The target was a lysozyme from Pseudomonadota, possibly one domain of the full protein. The site combined helical residues with neighbouring loops, mostly in the C-terminal half of the chain, and the binder was an 86-residue helical minibinder.

Target sequence: MQPTQAAIALVKASEGLHLTAYQDATGVYTIGFGHTDGVHPGMRIIEQQAEEFLAADLAMTGRAVSALVRVPLAQCQFDALTDFVFNLGQERLRKSTLLRLLNAGQLQAAAAQFKFWVLADGKPEPGLIKRRAAEAALFLVRPAGRTC

Starting binder: QREQLKEFARSDVDPQGMVEDFLEQYGDPEGSKAERRAALEEFYELYKAILDAMEKEFGLADDPEFQRQKAEILRQLLEEAEEAAQ

Structure prediction before any mutation:
């Protein structure tokens, strides 16, 4: 399963677009839509390059989701988890109660766990609250006989 | 949309699992051994802060179902902390 435009939209709603490298709060050089691999001070890109970085990063992130989840996923569930892992890393998903509940087939209980992952420096962060809520909303889309 | 946000805000959680996640990712990994009450009280404050922030972000101050559920889960966490001290 591959990430779709739904995963791209979640990342873009939260990461913003940066065409010149900057350091995040932890000192990690970042460019484009949250891209960090191979980024150096003074690096500059154009929007098309930012899109290419995002597509590659999401493809890799989606493989990490597939490696951790042992139950079938709908596309919207996969896309939501891909944004979660993109933002928080696969180790946080691996060790999470969210993953444990998901792999036990408890989809609604797993979706409730998104609300915990909203902390920056031990305090709730409004941007993370919005991101987790958007992920949970996508995860819970009822197909009504259609896909997300 | 707004209905899905209310469902998300009101969804049932596993408090024990969240405490374990909290301690592993944001706290000392010594965990809930002999200090279970202290861990639950710390989680109570954290989860209250999370719910307060969600309330503000989604404009739920006047949502009676959210407010009732917020009060109920916070009361439950306090009771669990008090029982762990017994």
């Amino acid at each position: 399963m591959q990430p779709t435009q739904a995963a791209i939209a979640l990342v873009k709603a939260s990461e913003g677009l940066h065409l010149t490298a900057y350091q995040d709060a932890t000192g990690v050089y970042t460019i484009g839509f949250g891209h960090t691999d191979g980024v150096h001070p003074g690096m500059r890109i154009i929007e098309q390059q930012a899109e290419e970085f995002l597509a590659a990063d999401l493809a890799m992130t989606g493989r990490a989701v597939s490696a951790l989840v042992r139950v079938p996923l709908a596309q919207c569930q996969f896309d939501a988890l891909t944004d979660f892992v993109f933002n928080l890393g696969q180790e946080r998903l691996r060790k999470s109660t969210l993953l444990r509940l998901l792999n036990a087939g408890q989809l609604q209980a797993a979706a409730a766990q998104f609300k915990f992952w909203v902390l920056a420096d031990g305090k709730p962060e409004p941007g993370l609250i919005k991101r987790r809520a958007a992920e949970a909303a996508l995860f819970l889309v009822r197909p009504a006989g259609r896909t997300c | 949309q707004r209905e899905q946000l209310k469902e998300f805000a009101r969804s049932d959680v596993d408090p024990q699992g969240m405490v374990e996640d909290f301690l592993e990712q944001y706290g000392d990994p010594e965990g809930s051994k002999a200090e279970r009450r202290a861990a639950l009280e710390e989680f109570y404050e954290l989860y209250k802060a999370i719910l307060d922030a969600m309330e503000k972000e989604f404009g739920l101050a006047d949502d009676p179902e959210f407010q009732r559920q917020k009060a109920e889960i916070l009361r439950q966490l306090l009771e669990e902390a008090e029982e762990a001290a017994q």

Every structure and every change in binding I describe was computed, and none was confirmed by measurement.

In the starting model, the binder's first helix and the following loop lay against the target's Ala112, Lys115 and Ala133. Its second helix faced target residues Lys95 to Thr97, and its third ran from the target's Phe116 to Lys130. A script chose the mutations and applied them to the best design so far, which I'll call the parent sequence.

The first design, D12L+Y47E, was expected to weaken binding. The binder's loop residue Asp12 had only grazed the target's Ala112, and Tyr47, in helix 3, had grazed the target's Lys115. The variant could not be placed reliably, and such light contacts did not explain why. The starting binder remained the parent.

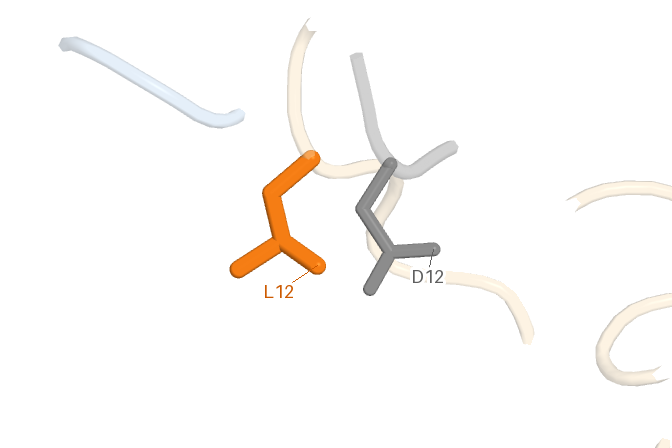
D12L, with no target residue close enough to draw; in all close-ups the old side chain is gray, the new one orange and target residues blue. Only one of the repeated predictions is pictured each time, with dashes for its possible hydrogen bonds; the description keeps to bonds found in a majority of the models.

My read on Q4K+D14N was a probable loss in affinity. Gln4, in the binder's first helix, had hardly reached the target's Ala137, but its loop residue Asp14 had formed a salt bridge with the target's Arg100. Asparagine keeps the shape and gives up the charge, which may have contributed, though no dependable complex emerged to show it. Both mutations were dropped.

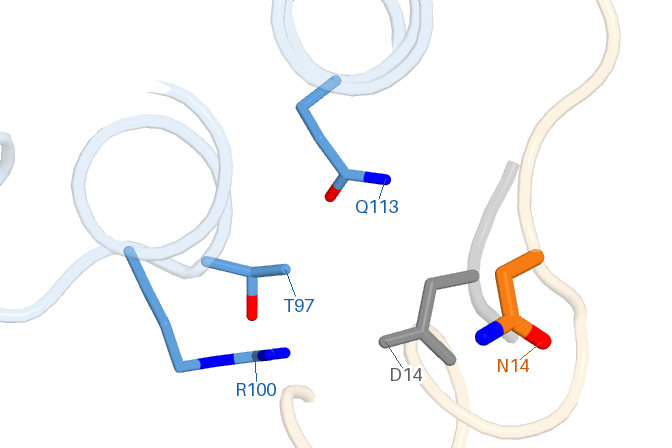
D14N, overlaid on the parent's pose, with target residues Thr97, Arg100 and Gln113.

For E20R+L46K, predicted affinity rose relative to the parent. Binder position 20, in helix 2, made no lasting contact before or after. In helix 3, Lys46 lay against the target's Leu119 as leucine had, presumably using the hydrocarbon part of its side chain. Elsewhere, the binder's Val13, Asp21 and Gln25 gained contacts with the target's Phe116, Arg100 and Lys95 respectively, while backbone hydrogen bonds from its Phe8 and Gly17 disappeared. Neither mutation could be credited alone, and the pair became the parent sequence.

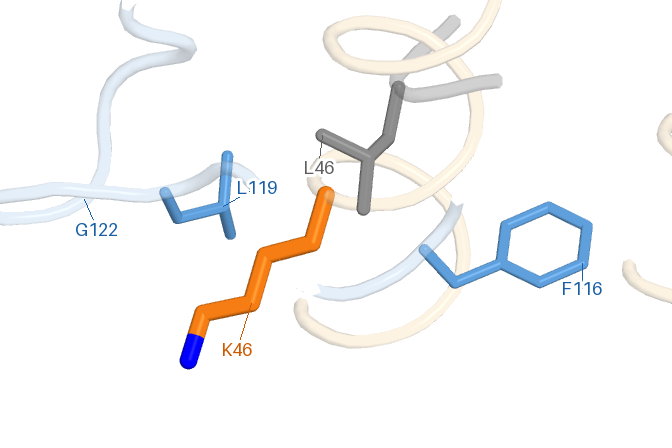
L46K with target residues Phe116, Leu119 and Gly122.

With G17E+Y47V, the complex was predicted to form far less readily. The binder's Gly17, in helix 2, had sat just beside the target's Thr97 and Arg100, and its Tyr47 now rested on the target's Phe116. Glutamate may have been too bulky for the space glycine occupied, but without a credible pose I could not separate that from the loss of the aromatic ring. The parent stayed.

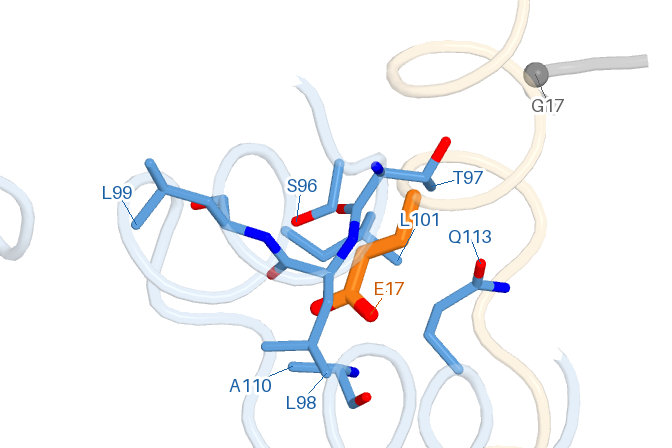
G17E, overlaid on the parent's pose, with target residues including Ser96, Thr97 and Gln113.

Next came V19R+E24D, and modelled binding dropped. Neither of these helix 2 positions had been holding the target, and afterwards only Asp24 brushed the target's Lys95. The binder's Gly17 regained its hydrogen bond to the target's Thr97, but its Asp21 lost the salt bridge to Arg100 and its Gln25 lost the hydrogen bond to Lys95. The cost therefore seemed indirect, and the pair was discarded.

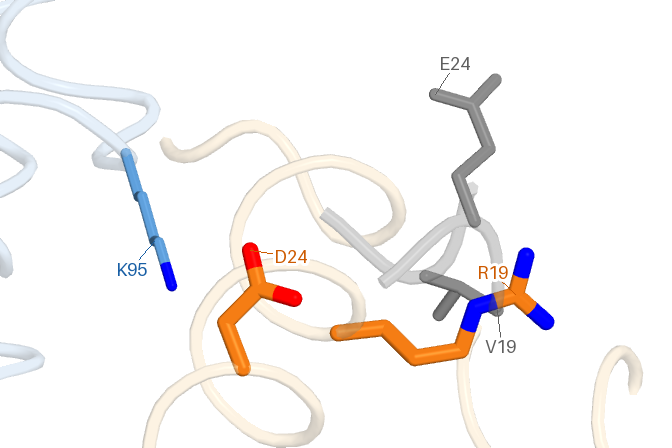
V19R+E24D, with the parent overlaid on the new pose and the target's Lys95 drawn.

Under P29K+P64E, computed affinity went down. The binder's prolines, one in a loop and one in helix 4, had no steady contact with the target, and neither did their replacements. Binder Phe43 gained the target's Phe116, while Val13, Met18 and Asp21 each lost packing. Proline restricts the backbone, so removing it may have loosened the scaffold. Neither mutation was kept.

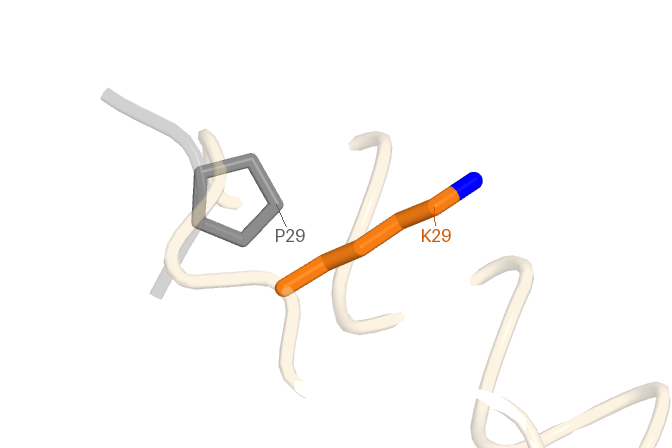
P29K, with the parent overlaid on the new pose and no target residue near enough to draw.

R10A+Q25M was expected to weaken binding severely. The binder's Arg10, in helix 1, had skimmed the target's Lys115, and its Gln25, in helix 2, had hydrogen-bonded to the backbone of the target's Lys95. In the variant the binder shifted: Ala10 made no stable contact, and Met25 landed on the target's Thr4 and Gln5. The hydrogen bonds from binder Ala9 and Ser11 to Lys115 were gone. I could not tell which mutation drove the move, and the parent was retained.

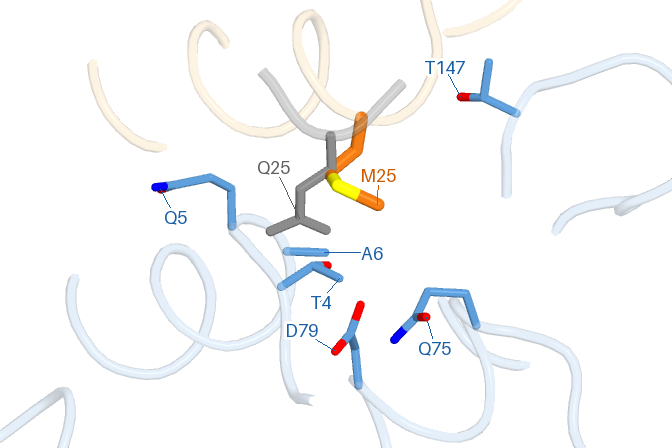
Q25M, with the parent overlaid on the new pose and target residues including Thr4, Gln5 and Ala6.

I read S11K+L51K as a likely loss in affinity. The binder's loop residue Ser11 had nestled against the target's Ala112 and bonded to Lys115 through both backbone and side chain. Lys11 kept only the backbone bond, while in helix 3 Lys51 gave up leucine's faint touch on the target's Phe116. Binder Asp12 gained a salt bridge to Lys115, but Ala9 lost its hydrogen bond there. A small hydroxyl probably suited this spot better than a long positive side chain. The design was set aside.

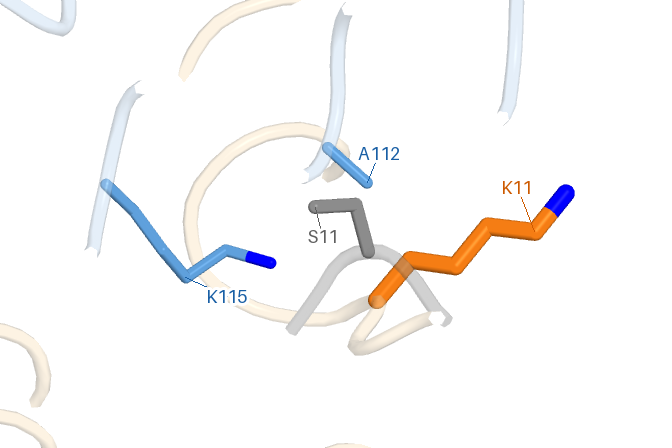
S11K with target residues Ala112 and Lys115.

For A9P+D21N, predicted affinity fell sharply. The binder's Ala9 had made a backbone hydrogen bond to the target's Lys115, and its Asp21 had hydrogen-bonded to the target's Thr97 and paired with Arg100. Proline can distort a helix, and asparagine cannot form a salt bridge, so either could have been responsible. No trustworthy pose was found, and the parent stood.

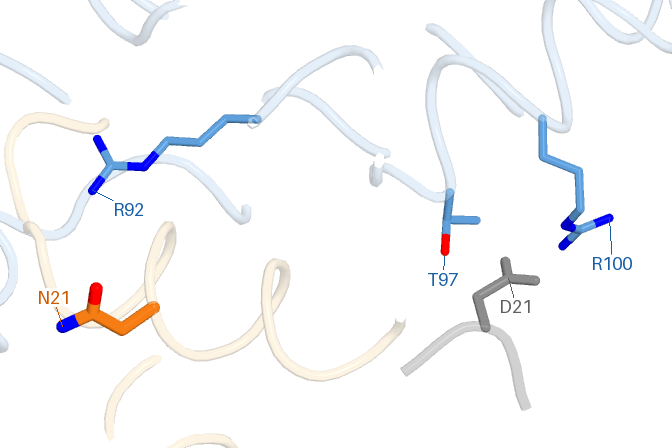
D21N, overlaid on the parent's pose, with target residues Arg92, Thr97 and Arg100.

With A53S+E57K, the complex was expected to form much less readily. Both positions lay in the binder's third helix, where Ala53 sat on the target's Pro124 and Glu57 formed a salt bridge with the target's Lys130. Serine made a nonpolar contact more polar, and lysine put like charges face to face. Those were plausible reasons, though the binder found no well-defined position. Both were dropped.

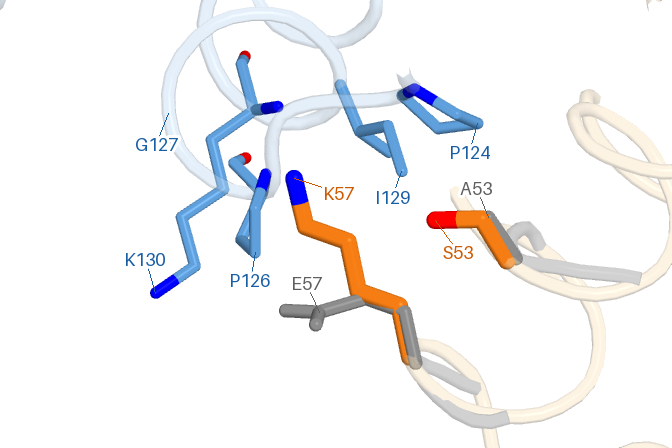
A53S+E57K, overlaid on the parent's pose, with target residues including Pro124, Ile129 and Lys130.

Then came D12M alone, and modelled binding dropped steeply. The binder's Asp12 had only brushed the target's Ala112, yet with methionine the complex could not be modelled with confidence. The contacts offered no explanation, and the parent was unchanged.

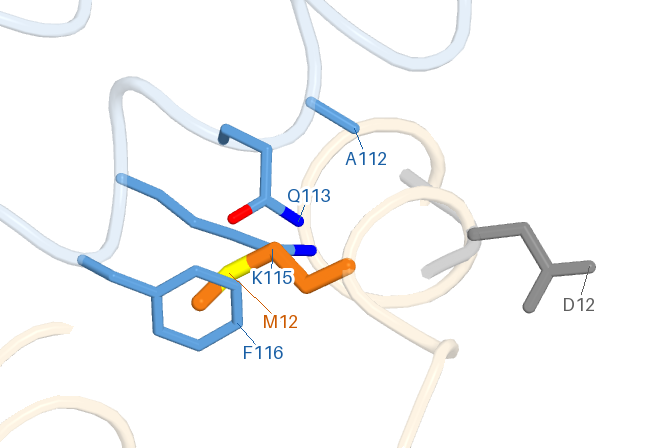
D12M, overlaid on the parent's pose, with target residues Ala112, Gln113, Lys115 and Phe116.

Under Q25M+Y47Q, computed affinity went up. The binder's Met25 lost glutamine's hydrogen bond but still lay against the target's Lys95, whose long side chain offers a nonpolar surface. Gln47 only skimmed the target's Phe116, where tyrosine had packed. The gains came elsewhere, with binder Phe8 hydrogen-bonding to the target's Lys115, Asp14 pairing with Arg100, and Met18 reaching Thr97. Q25M had fared very differently alongside R10A, so its companion mutation evidently mattered. This became the parent sequence.

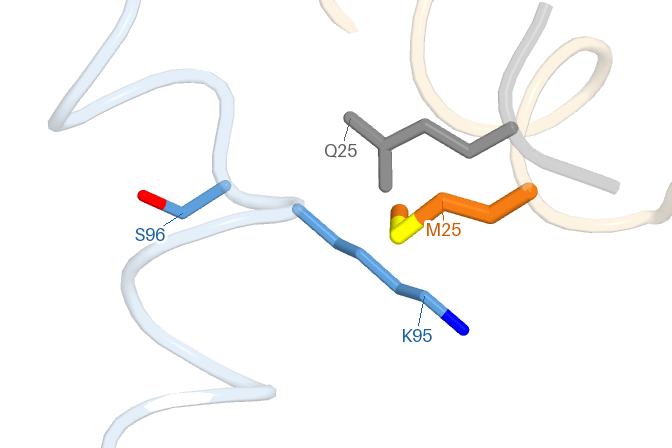
Q25M with target residues Lys95 and Ser96.

R20I+E57R was expected to weaken binding greatly. Isoleucine removed the binder's Arg20 from beside the target's like-charged Arg100, which might have seemed helpful. But binder Glu57 had lain on the target's Ile129 and paired with Lys130, and arginine reversed that charge. No reliable pose emerged. As with lysine at this position, I suspected repulsion from Lys130, although neither was tested alone. The pair was rejected.

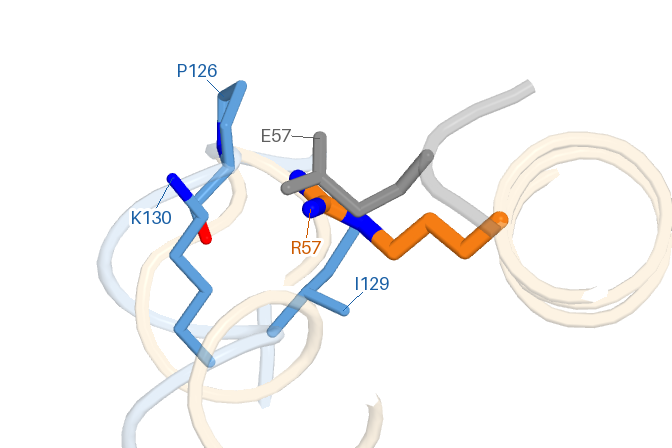
E57R, overlaid on the parent's pose, with target residues Pro126, Ile129 and Lys130.

My read on A9D was a large probable loss in affinity. The binder's Ala9, in helix 1, had bonded to the target's Lys115 through its backbone, and the aspartate variant had no convincing placement, despite that positive charge nearby. Both aspartate and proline favor helices less than alanine does, so both may have disturbed the geometry this bond needed. Alanine stayed.

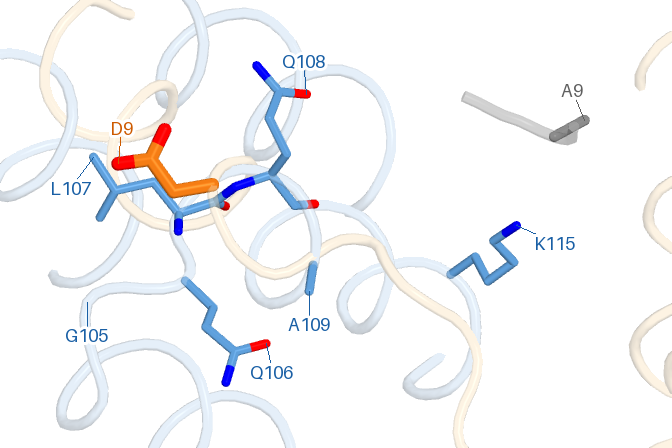
A9D, overlaid on the parent's pose, with target residues including Leu107, Gln108 and Lys115.

For D12M+E57V, predicted affinity rose. The binder's Met12 just grazed the target's Ala112, as aspartate had. Val57 gave up the salt bridge and instead packed against the target's Pro126, Ile129 and Lys130, while binder Met54 gained contact with Ile129. That patch apparently welcomed a compact hydrophobic group, so the negative charge had been dispensable. D12M alone had done badly, which pointed toward valine, but that was on an earlier parent and did not settle the credit. Both were carried forward.

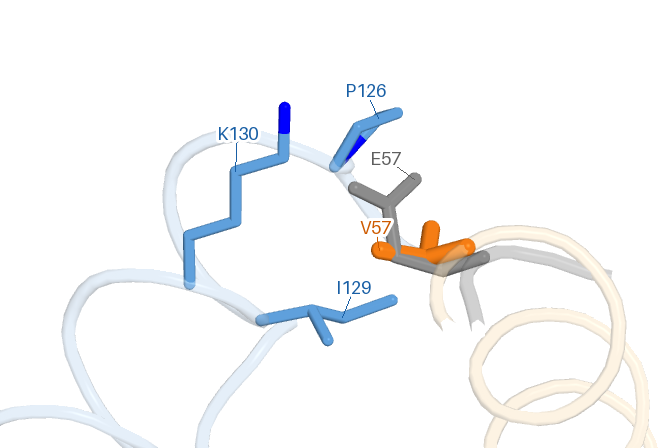
E57V with target residues Pro126, Ile129 and Lys130.

With Q4A+E30T, the complex was predicted to form less readily. Neither binder position, one in helix 1 and one in a loop, engaged the target steadily before or after. The interface gave no reason for the decline, and the parent was kept.

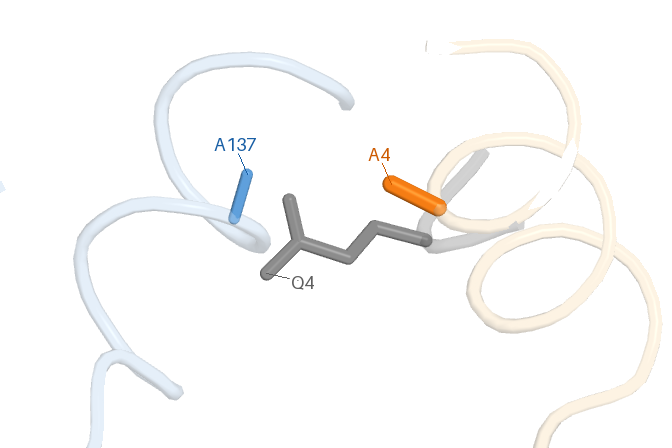
Q4A with the target's Ala137.

Next was K6R+E24D, and modelled binding dropped. Both mutations preserved charge, in the binder's first and second helices, and neither position held the target in either form. Aspartate is a poorer helix former than glutamate, which might have mattered here and in the earlier E24D design, but the contacts were silent. Neither was adopted.

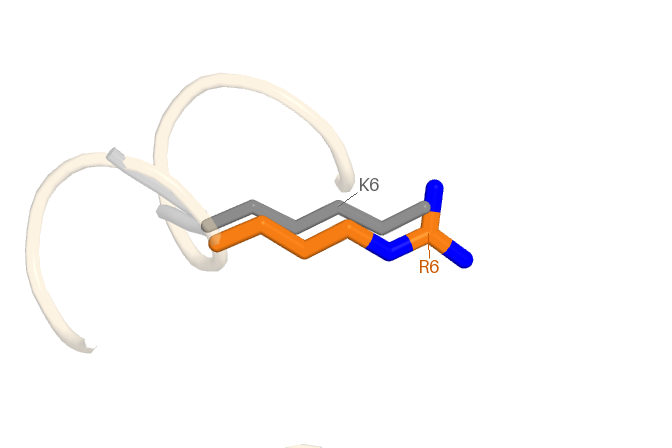
K6R, with no target residue close enough to draw.

Under L5E, computed affinity went up. The binder's Leu5, in helix 1, was by now scarcely touching the target's Ala133, and glutamate did the same. Binder Met25 gained the target's Ser96, while Asp14 lost its salt bridge to Arg100 and Met18 lost Thr97. A polar residue may have suited this rim position, but the contacts did not account for the gain. L5E joined the parent sequence.

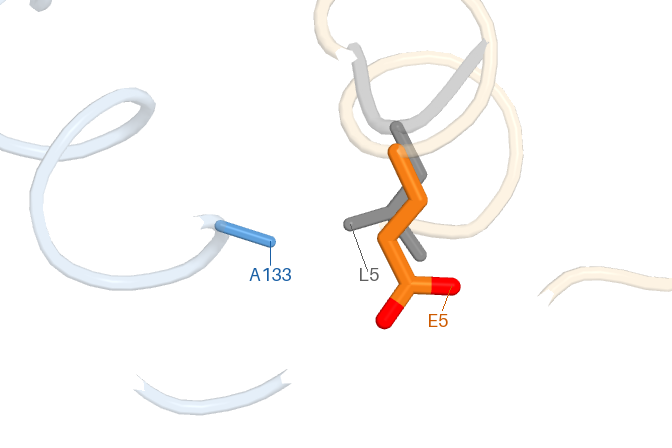
L5E with the target's Ala133.

E24D+P64E was expected to weaken binding. Neither binder position, in helices 2 and 4, made a steady contact before or after. Binder Asp14 regained the target's Arg100 and Gln47 packed on Phe116, but Met25 lost Ser96 and Tyr26 lost its hydrogen bond to the backbone of Lys95. The second helix may have seated less well, and the pair was dropped.

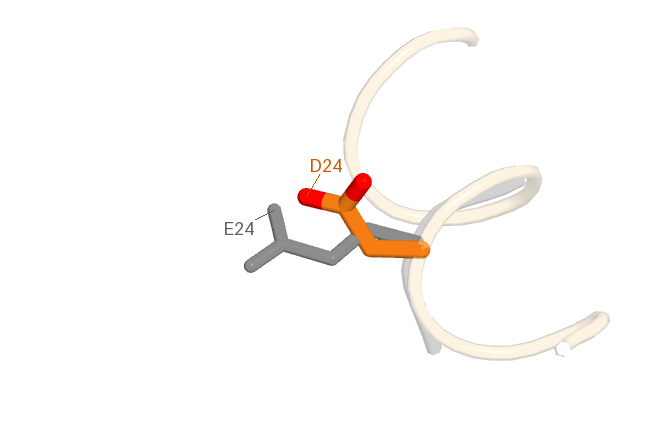
E24D, with no target residue near enough to draw.

The best design overall was therefore the one completed by L5E, carrying L5E+D12M+E20R+Q25M+L46K+Y47Q+E57V. It was predicted to bind far better than the starting binder, with a confidently modelled interface.

Final binder: QREQEKEFARSMVDPQGMVRDFLEMYGDPEGSKAERRAALEEFYEKQKAILDAMEKVFGLADDPEFQRQKAEILRQLLEEAEEAAQ

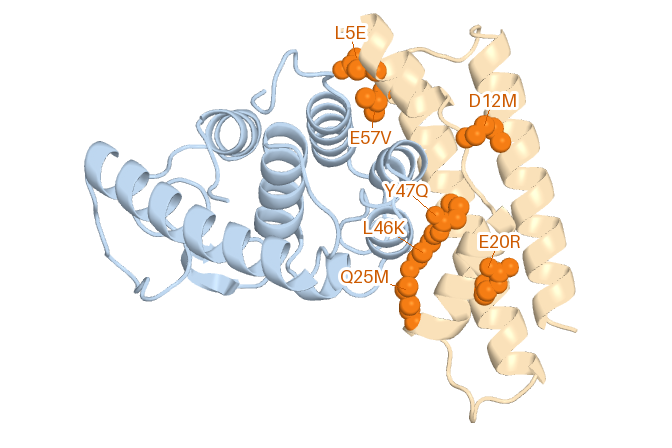
The final complex, with the target pale blue, the binder pale orange and side chains that differ from the start as orange spheres.

So what did this target want? The predictions favored a binder built around the target's Lys115, with hydrogen bonds from binder Phe8, Ala9 and Ser11. That meant a small helix-friendly residue at 9, a small hydroxyl at 11, and an aromatic ring at 8, lying against the target's Phe114, Arg132, Ala133 and Ala136. Hydrophobic binder residues Val13, Met18 and Ile50 covered the target's Phe116.

Along helix 2, the favored design kept glycine at 17 and an acid at 21 for the target's Thr97 and Arg100, with Met25 and Tyr26 against its Lys95. Along helix 3, it offered mostly nonpolar surface: Lys46 and Ile50 for the target's Leu119, alanines at 49 and 53 for Pro124, and Met54, Val57 and Phe58 around Ile129.

The predictions disfavored aspartate or proline at binder position 9 and a positive charge at 57. They also went against designs with lysine at 11, glutamate at 17, asparagine at 21, aspartate at 24 or a replaced proline at 29 or 64. Apart from A9D, those warnings came from paired mutations, so they were less certain. Methionine at 12 or 25 appeared in both gains and large losses, and should be judged together with the sequence around it.